Talking through a minibinder for an HxlR family transcriptional regulator

The target was an HxlR family transcriptional regulator from Paenibacillus, and this is its sequence: MTTAKSSNNYIPKTPLTIECNVEKTLEVLGGKWAFLVLRELFDGTQRFGALQRKITNVSPRALTSTLRHLEEHGVLERHVFPTVPVTVEYSLTPKGEDLHQILKEMKLWSAKWT

The binder was a minibinder of 85 residues, and it started from this sequence: SDELDEGFDPDDIAFLRFVDILVRLLLRRAVESGQITEELAKEAERASKKFVRRYYRKNDGDPSLLAIMRAVQRFIADKMDRENQ

Modelled complex:
């Protein structure tokens, strides 16, 4: 298709179509386990065992995978302390806090308009 | 509560209710842009809740959020086609 110069009148895709930037955000969110980890870390720093106890039926392998995924996307950070045994803690980054705030606003919007 | 949530554990329900919010947002934007009526959006929302729970069960409770939302988009698109006949 040939386009005229910068005066293209192309109308963006409709809201029914998920925008590319929204799709990237959904990829960061991942799935059930990532959603639940984000929710638990909202209340502050958590250890691996605490997350596992709070998230019903998550396996250690799934939780490890999920924490790695969120860390790789800069959503949380992993802190290792030289205790005996070693203490490992997880907390939200500023990016993770922003993402959580977005989820919170969506929940509030839904409660207001339903 | 909602009979569609029967048989899910609390963590599944929390996640599925978050998905319900995403679907509602999608449908509201479609109404605001004039693609569908409020009446069709309400019916599509109810139908999407059923579809999401069936899809989630079929995928052993492990589908990605993006996969769910793409499946919902296709489901809604198909529903819109049938309603326009």
């Amino acid at each position: 298709m040939t386009t005229a110069k910068s005066s293209n009148n192309y109308i963006p895709k409709t809201p029914l179509t998920i925008e590319c930037n929204v799709e990237k955000t959904l990829e960061v969110l991942g799935g059930k386990w990532a959603f639940l980890v984000l929710r638990e870390l909202f209340d502050g720093t958590q250890r691996f065992g605490a997350l596992q106890r709070k998230i019903t039926n998550v396996s250690p392998r799934a939780l490890t995978s999920t924490l790695r995924h969120l860390e790789e996307h800069g959503v949380l950070e992993r802190h290792v302390f030289p205790t005996v045994p070693v203490t490992v803690e997880y907390s939200l980054t500023p990016k993770g806090e922003d993402l959580h705030q977005i989820l919170k606003e969506m929940k509030l919007w839904s409660a207001k308009w339903t | 509560s909602d009979e569609l949530d029967e048989g899910f554990d609390p963590d599944d329900i929390a996640f599925l209710r978050f998905v319900d919010i995403l679907v509602r947002l999608l449908l509201r934007r479609a109404v605001e842009s004039g693609q569908i009526t409020e009446e069709l959006a309400k019916e599509a929302e109810r139908a999407s809740k059923k579809f999401v729970r069936r899809y989630y069960r079929k995928n052993d409770g492990d589908p990605s959020l993006l996969a769910i939302m793409r499946a919902v988009q296709r489901f809604i698109a198909d529903k819109m086609d049938r309603e326009n006949q």

Every structure and every binding outcome I describe was computed, and none was measured at the bench.

The first design carried D9A + F18P, the former in the loop ahead of the binder's helix 1, the latter within that helix. Our model estimated that the pair diminished binding, so the starting sequence remained the incumbent. D9 had hydrogen-bonded to the target's N57, and A9 had no steady partner. F18 had packed against F35, L103 and M106 of the target, whereas P18 kept only F35. Proline is smaller than phenylalanine, which may explain the lost contacts, but the two replacements were not separated.

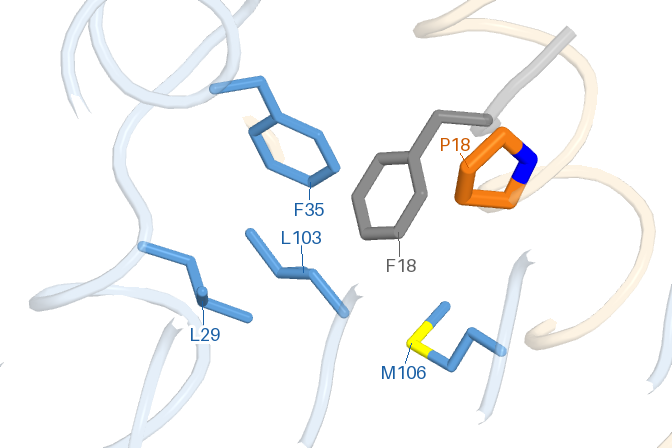
Close-up of F18P with target residues L29, F35, L103 and M106; the old side chain is gray, the new one orange and the target blue. The close-ups each come from a single predicted structure, whose polar contacts are dashed; some don't hold up in repeat predictions, and the text doesn't count them.

Next came D11E + Q35F + Y56H, in helix 1, the loop after it and helix 2. My guess, going by the model, was that this trio weakened binding badly, and the incumbent stayed. D11 had formed a salt bridge with the target's R39 and hydrogen bonds to T56. E11 lost the salt bridge, kept a bond to the T56 backbone and sat near E40, another acid. F35 gained packing on the target's T14, P15 and L16, while H56 stayed only near K32, as Y56 had. Like charges repel, so E40 may have been part of the trouble, though the trio hides each share.

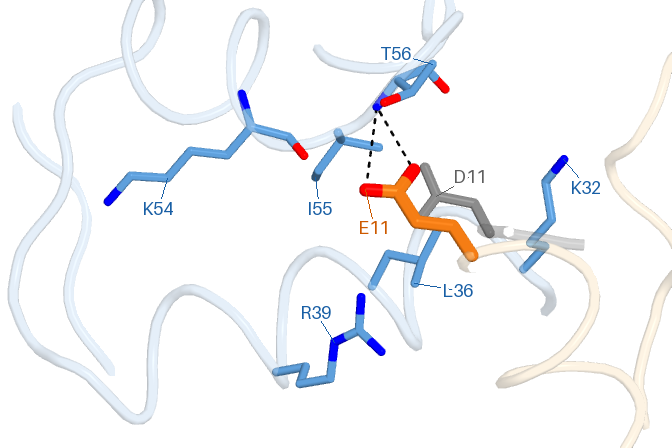
Close-up of D11E with target residues K32, L36, R39, K54, I55 and T56.

The following design combined D11E + A14E + R24A, all in helix 1. Once this variant was considered, binding was expected to stay level with the incumbent, which was kept. E11 again gave up the salt bridge with the target's R39, but it held both hydrogen bonds to T56. E14 formed new salt bridges with R39 and K107, where A14 had only been close to F35 and R39. A24 lost R24's packing on W109 and T114 and its hydrogen bond to S110. The new acid at 14 may have offset the losses, since it could pair with two basic residues.

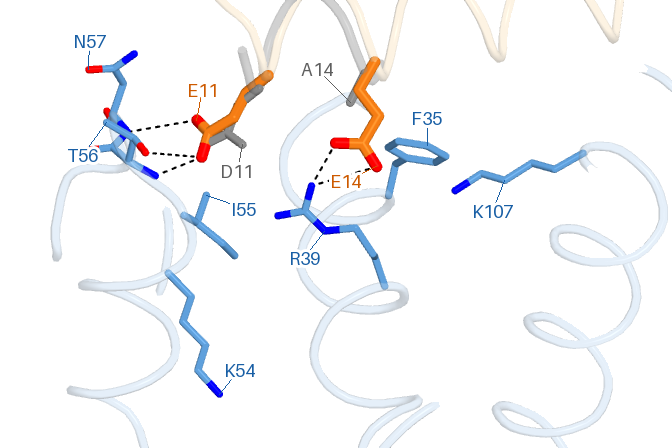
Close-up of D11E + A14E with target residues F35, R39, K54, I55, T56, N57 and K107.

Then came L65Y + M69F, both in helix 3. The predicted annotation was affinity-reducing, by a wide margin, and the incumbent held. Locally, little was lost. Y65 kept the packing of L65 on the target's L26 and L29 and the backbone-to-backbone hydrogen bond with G30, and it added G31. F69 kept L26 and added I18. Elsewhere, though, binder residues F15 and F18 both lost their packing on the target's F35. The larger aromatic side chains may have disturbed that neighboring packing, but the contacts don't settle it.

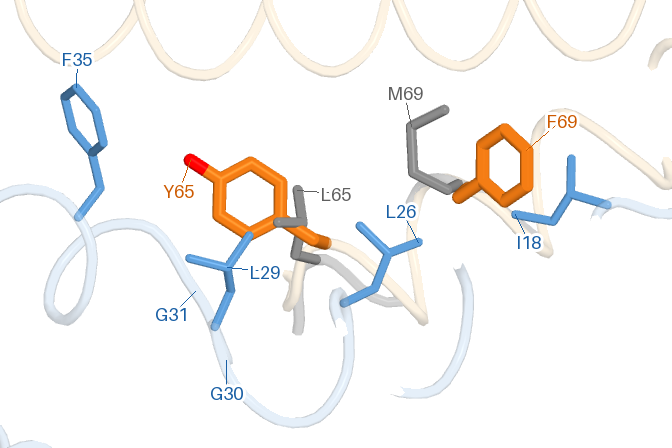
Close-up of L65Y + M69F with target residues I18, L26, L29, G30, G31 and F35.

A14E + L25M + L26F came next, again in helix 1. Our model estimated that these three together boosted binding, so this design became the incumbent. E14 made salt bridges with the target's R39 and K107 and packed on F35. M25 kept the packing of L25 on M106 but lost W109. F26 held on to L16 and added I18. An acid facing two bases, plus a larger hydrophobic side chain at 26, could plausibly account for the gain, although no single replacement can claim it.

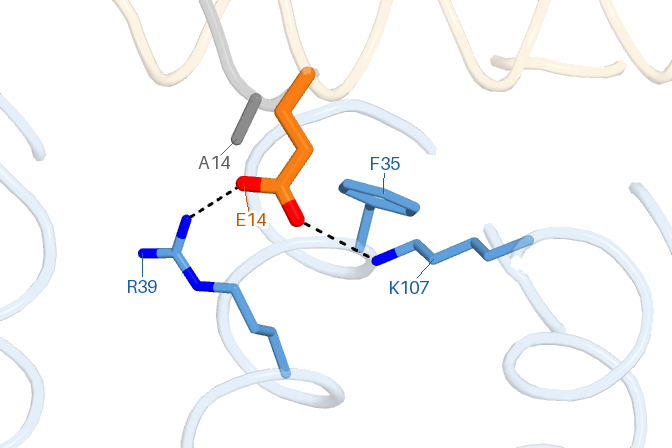
Close-up of A14E with target residues F35, R39 and K107.

On that new background we looked at D11E + R29T in helix 1. My guess was that the pair left predicted binding unchanged, and the incumbent was not replaced. E11 swapped the salt bridge with the target's R39 for hydrogen bonds to T56 and packing on I55 and T56. T29 lost the salt bridge R29 had made with E19, because threonine carries no charge. E14 still bridged R39, which may have softened the change at position 11.

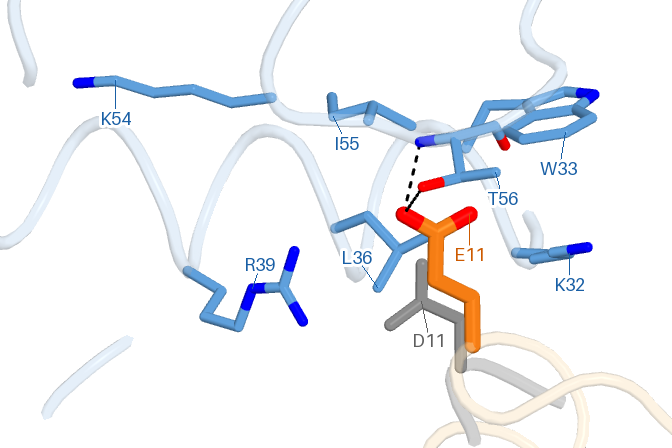
Close-up of D11E with target residues K32, W33, L36, R39, K54, I55 and T56.

The next design joined E45V in helix 2 to A77Q in helix 3. With this variant considered, predicted binding was expected to increase relative to the incumbent, and both replacements were carried forward. Neither E45 nor V45 had a steady contact with the target. A77 had merely been near L16, while Q77 hydrogen-bonded to the L16 backbone. Glutamine's polar side chain offers a likely reason for the gain, but the pair was never split, so V45 may have mattered in some way the contacts don't show.

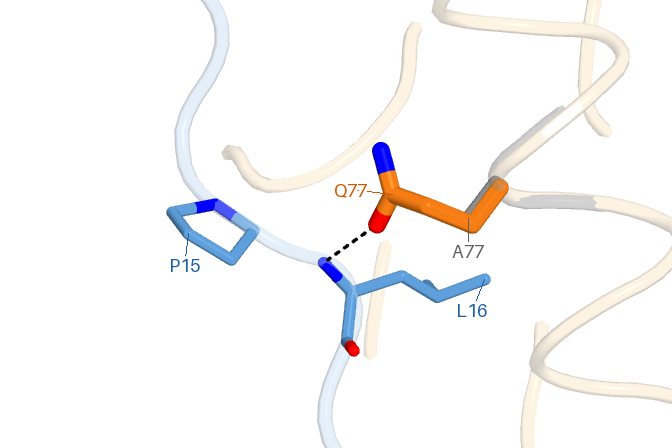
Close-up of A77Q with target residues P15 and L16.

Y56D + M69I followed, in helices 2 and 3. We annotated the pair as affinity-reducing, with a large predicted drop, and the incumbent stayed. D56 actually gained a salt bridge with the target's K32, which Y56 had only been near. I69 traded the packing of M69 on L26 for packing on I18. The whole binder also settled differently on the target. The new charge pair evidently did not make up for the rest, and the contacts don't reveal which replacement caused the shift.

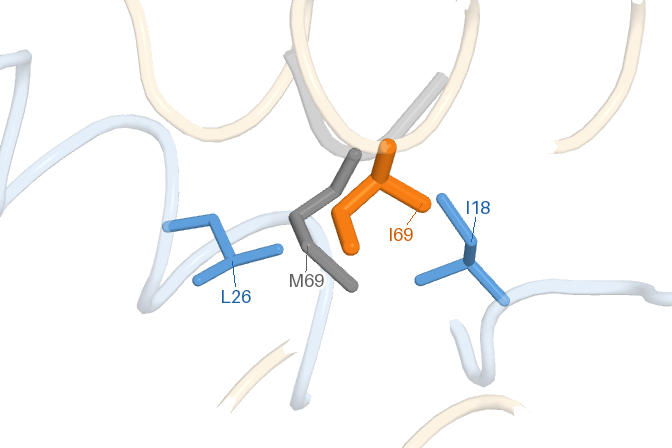
Close-up of M69I with target residues I18 and L26.

After that we had M25L in helix 1 with G61I in the loop before helix 3. Our model estimated that the two did not change binding, so the incumbent was kept. L25 packed on the target's M106 and W109, exactly as M25 had. G61 had been close to K32, and I61 had no steady contact. Leucine and methionine are both hydrophobic and similar in size, which fits the level result.

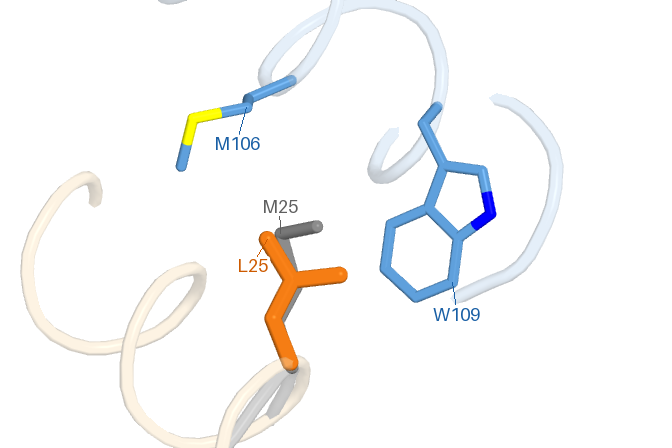
Close-up of M25L with target residues M106 and W109.

F18L + P63E + Q73Y came next, spread over helix 1, the loop before helix 3 and helix 3 itself. My guess was that this trio weakened predicted binding, and the incumbent remained. L18 kept the packing of F18 on the target's F35 and L103 but lost M106. E63 stayed only near G31 and K32. Y73 packed on L16, T17 and I18 but lost Q73's hydrogen bond to the L16 backbone, and F26 let go of L16, T17 and I18. Leucine's smaller, nonaromatic side chain may have contributed, as may the crowding from a larger residue at 73.

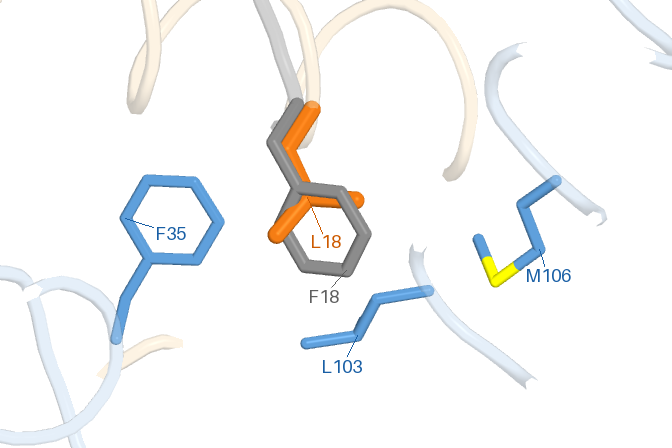
Close-up of F18L with target residues F35, L103 and M106.

The next design held D12E + R28Q, both in helix 1. Once it was considered, predicted binding was expected to rise above the incumbent, and the pair was carried forward. E12 kept D12's salt bridge with the target's K32. Q28 gave up most of R28's packing on W109. Elsewhere, Y56 gained a hydrogen bond to K32, while D9 exchanged its salt bridge with K32 for packing on T56. Keeping an acid opposite K32 made sense by charge, but the contacts don't say clearly where the improvement came from.

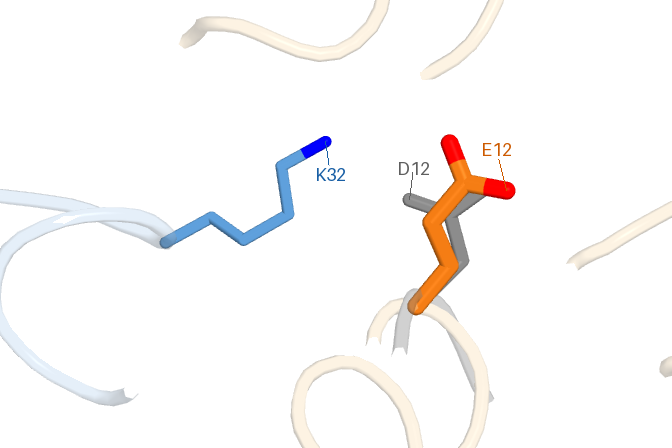
Close-up of D12E with target residue K32.

E12L + R24Y was another helix 1 pair. The predicted annotation was affinity-reducing, and strongly so, leaving the incumbent in place. L12 lost the salt bridge with the target's K32 and was left merely close to it. Y24 moved from R24's packing on T114 to packing on W109. Leucine has no charge to offer a lysine, so the loss at 12 is a reasonable suspect, though Y24 came along with it.

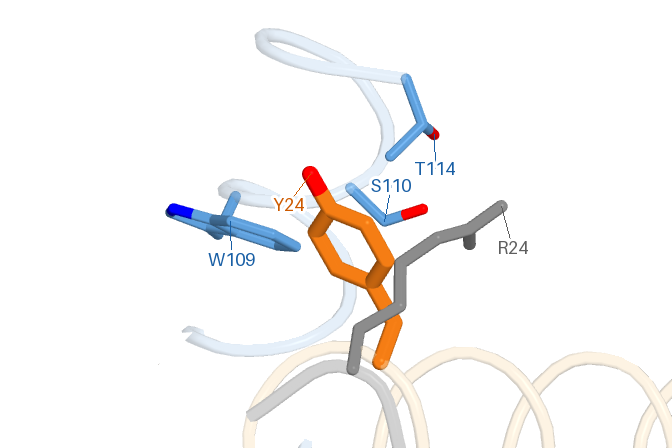
Close-up of R24Y with target residues W109, S110 and T114.

Then we examined D11N + F15Y, one turn apart in helix 1. Our model estimated that the pair diminished binding by a large amount, and the incumbent stood. N11 replaced the salt bridge with the target's R39 by a hydrogen bond and lost its contacts with T56. Y15 packed on G31, K32 and F35, just as F15 had. Asparagine has nearly the shape of aspartate without the charge, so the missing charge may have mattered, with some doubt left over Y15's added polarity.

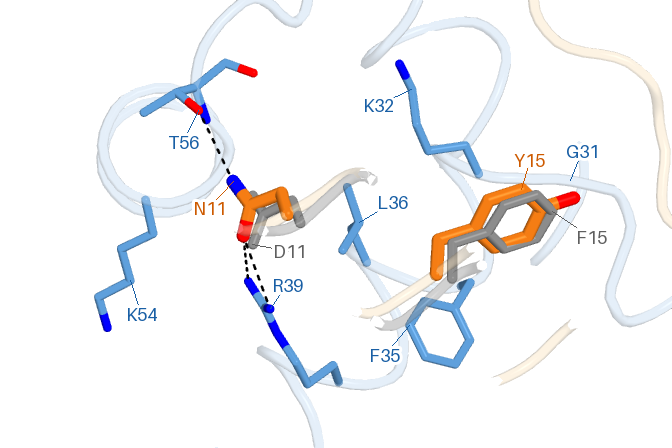
Close-up of D11N + F15Y with target residues G31, K32, F35, L36, R39, K54 and T56.

D11Y + R29K returned to the same helix. My guess was that these two weakened predicted binding severely, and the incumbent was retained. Y11 packed on the target's L36 and R39 and hydrogen-bonded to the K54 backbone, but the salt bridge with R39 and the bonds to T56 were gone. K29 lost the salt bridge with E19, even though lysine is basic like arginine. Replacing a small acid with a bulky neutral ring may have been the larger problem.

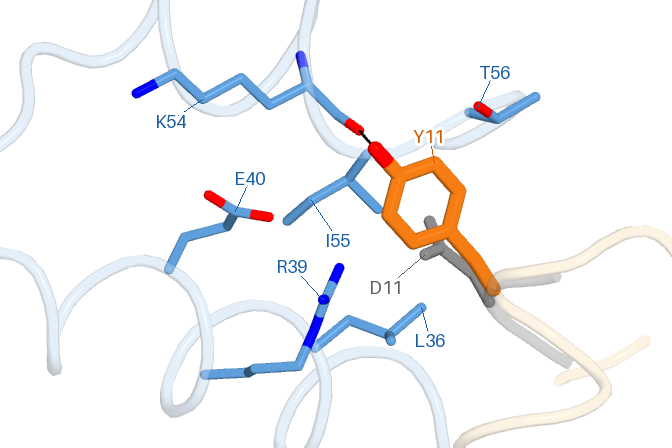
Close-up of D11Y with target residues L36, R39, E40, K54, I55 and T56.

I76L + M80V came next, both in helix 3. With the variant considered, predicted binding was expected to stay level with the incumbent, which was kept. I76 and M80 had both packed on the target's L16, and L76 and V80 were only near it. All four side chains are hydrophobic, and other binder residues still covered L16, which may be why the model saw little difference.

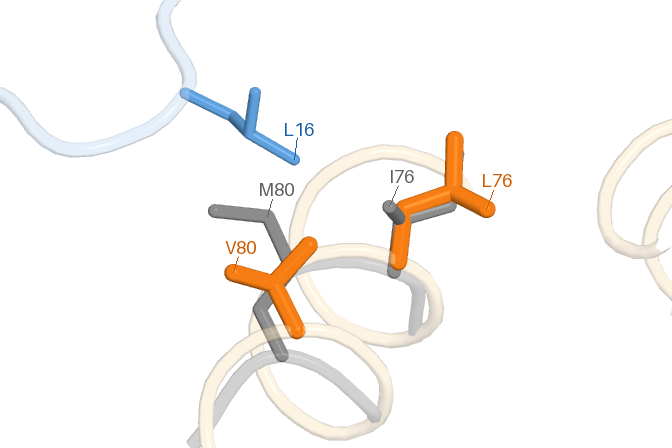
Close-up of I76L + M80V with target residue L16.

Another helix 1 design carried R24D + A30K. We annotated it as affinity-neutral, again a prediction, and the incumbent was not displaced. D24 lost R24's packing on the target's T114. K30 gained packing on L16 and a hydrogen bond to the T17 backbone, where A30 had only been close to L16. The gain at 30 may have balanced the loss at 24, or neither may have counted for much.

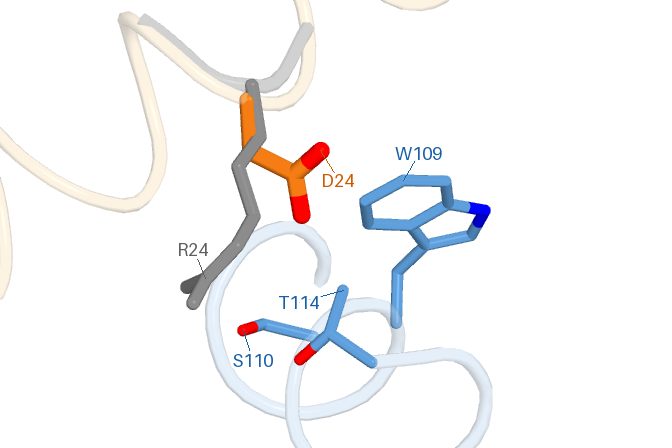
Close-up of R24D with target residues W109, S110 and T114.

S33R + R53Y followed, in helices 1 and 2. Our model estimated that the pair did not change binding, so the incumbent stayed. S33 had no steady partner, while R33 hydrogen-bonded to the target's T17 and packed on E19. Neither R53 nor Y53 had a steady contact. The extra contacts at 33 brought no predicted benefit, and the structure doesn't explain why.

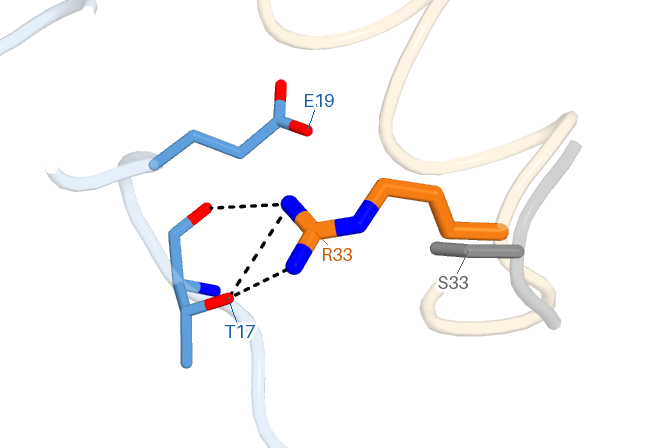
Close-up of S33R with target residues T17 and E19.

Finally, F18M + M25G changed two helix 1 positions. My guess was that together they weakened predicted binding, and the incumbent survived. M18 kept F35 and L103 of the target but lost M106, and G25 lost M25's packing on both M106 and W109. Glycine has no side chain to pack with, so a thinner hydrophobic contact around M106 is the likely reason.

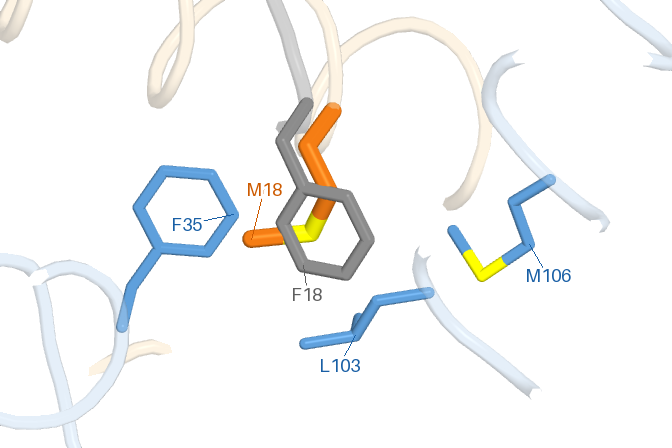
Close-up of F18M with target residues F35, L103 and M106.

The best design overall was therefore the one carrying A14E + L25M + L26F + E45V + A77Q + D12E + R28Q, predicted to bind far better than the start: SDELDEGFDPDEIEFLRFVDILVRMFLQRAVESGQITEELAKEAVRASKKFVRRYYRKNDGDPSLLAIMRAVQRFIQDKMDRENQ

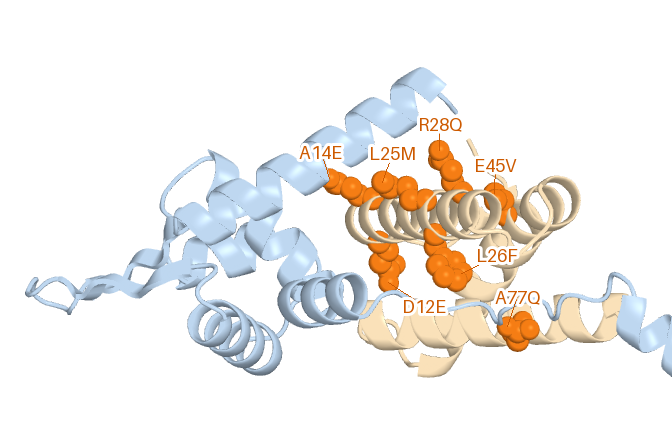
The whole final complex, with the target pale blue, the binder pale orange and the side chains that differ from the start as orange spheres.

So what did this target seem to want? The predictions favored acids on helix 1 facing its basic patch. Position 12 suited aspartate or glutamate opposite K32, and the design with leucine there fared much worse. E14 could reach both R39 and K107. At 11, aspartate was the safest choice. Glutamate held level in two designs and accompanied a large loss in a third, while the asparagine and tyrosine designs both fell far.

Next to those acids, the target's F35, L103 and M106 favored a phenylalanine at 18. Proline, leucine and methionine each lost M106, and each came in a weaker design, though always with a partner. Position 25 wanted a hydrophobic side chain, methionine or leucine, rather than glycine. F26 and Q77 both met the target's L16 region and arrived in improved designs, so they are worth keeping, with credit shared. On helix 3, L65 and M69 looked best left alone, since both designs that altered M69 dropped sharply.

Some positions were forgiving. R24 could become alanine or aspartate without a predicted loss, at least alongside other replacements, and I76 and M80 tolerated smaller changes. The things to avoid were removing the charge that faces K32 or R39, shrinking F18, and assuming that a new contact must help. D56 gained a salt bridge in a much weaker design, and R33 gained several contacts for no predicted return.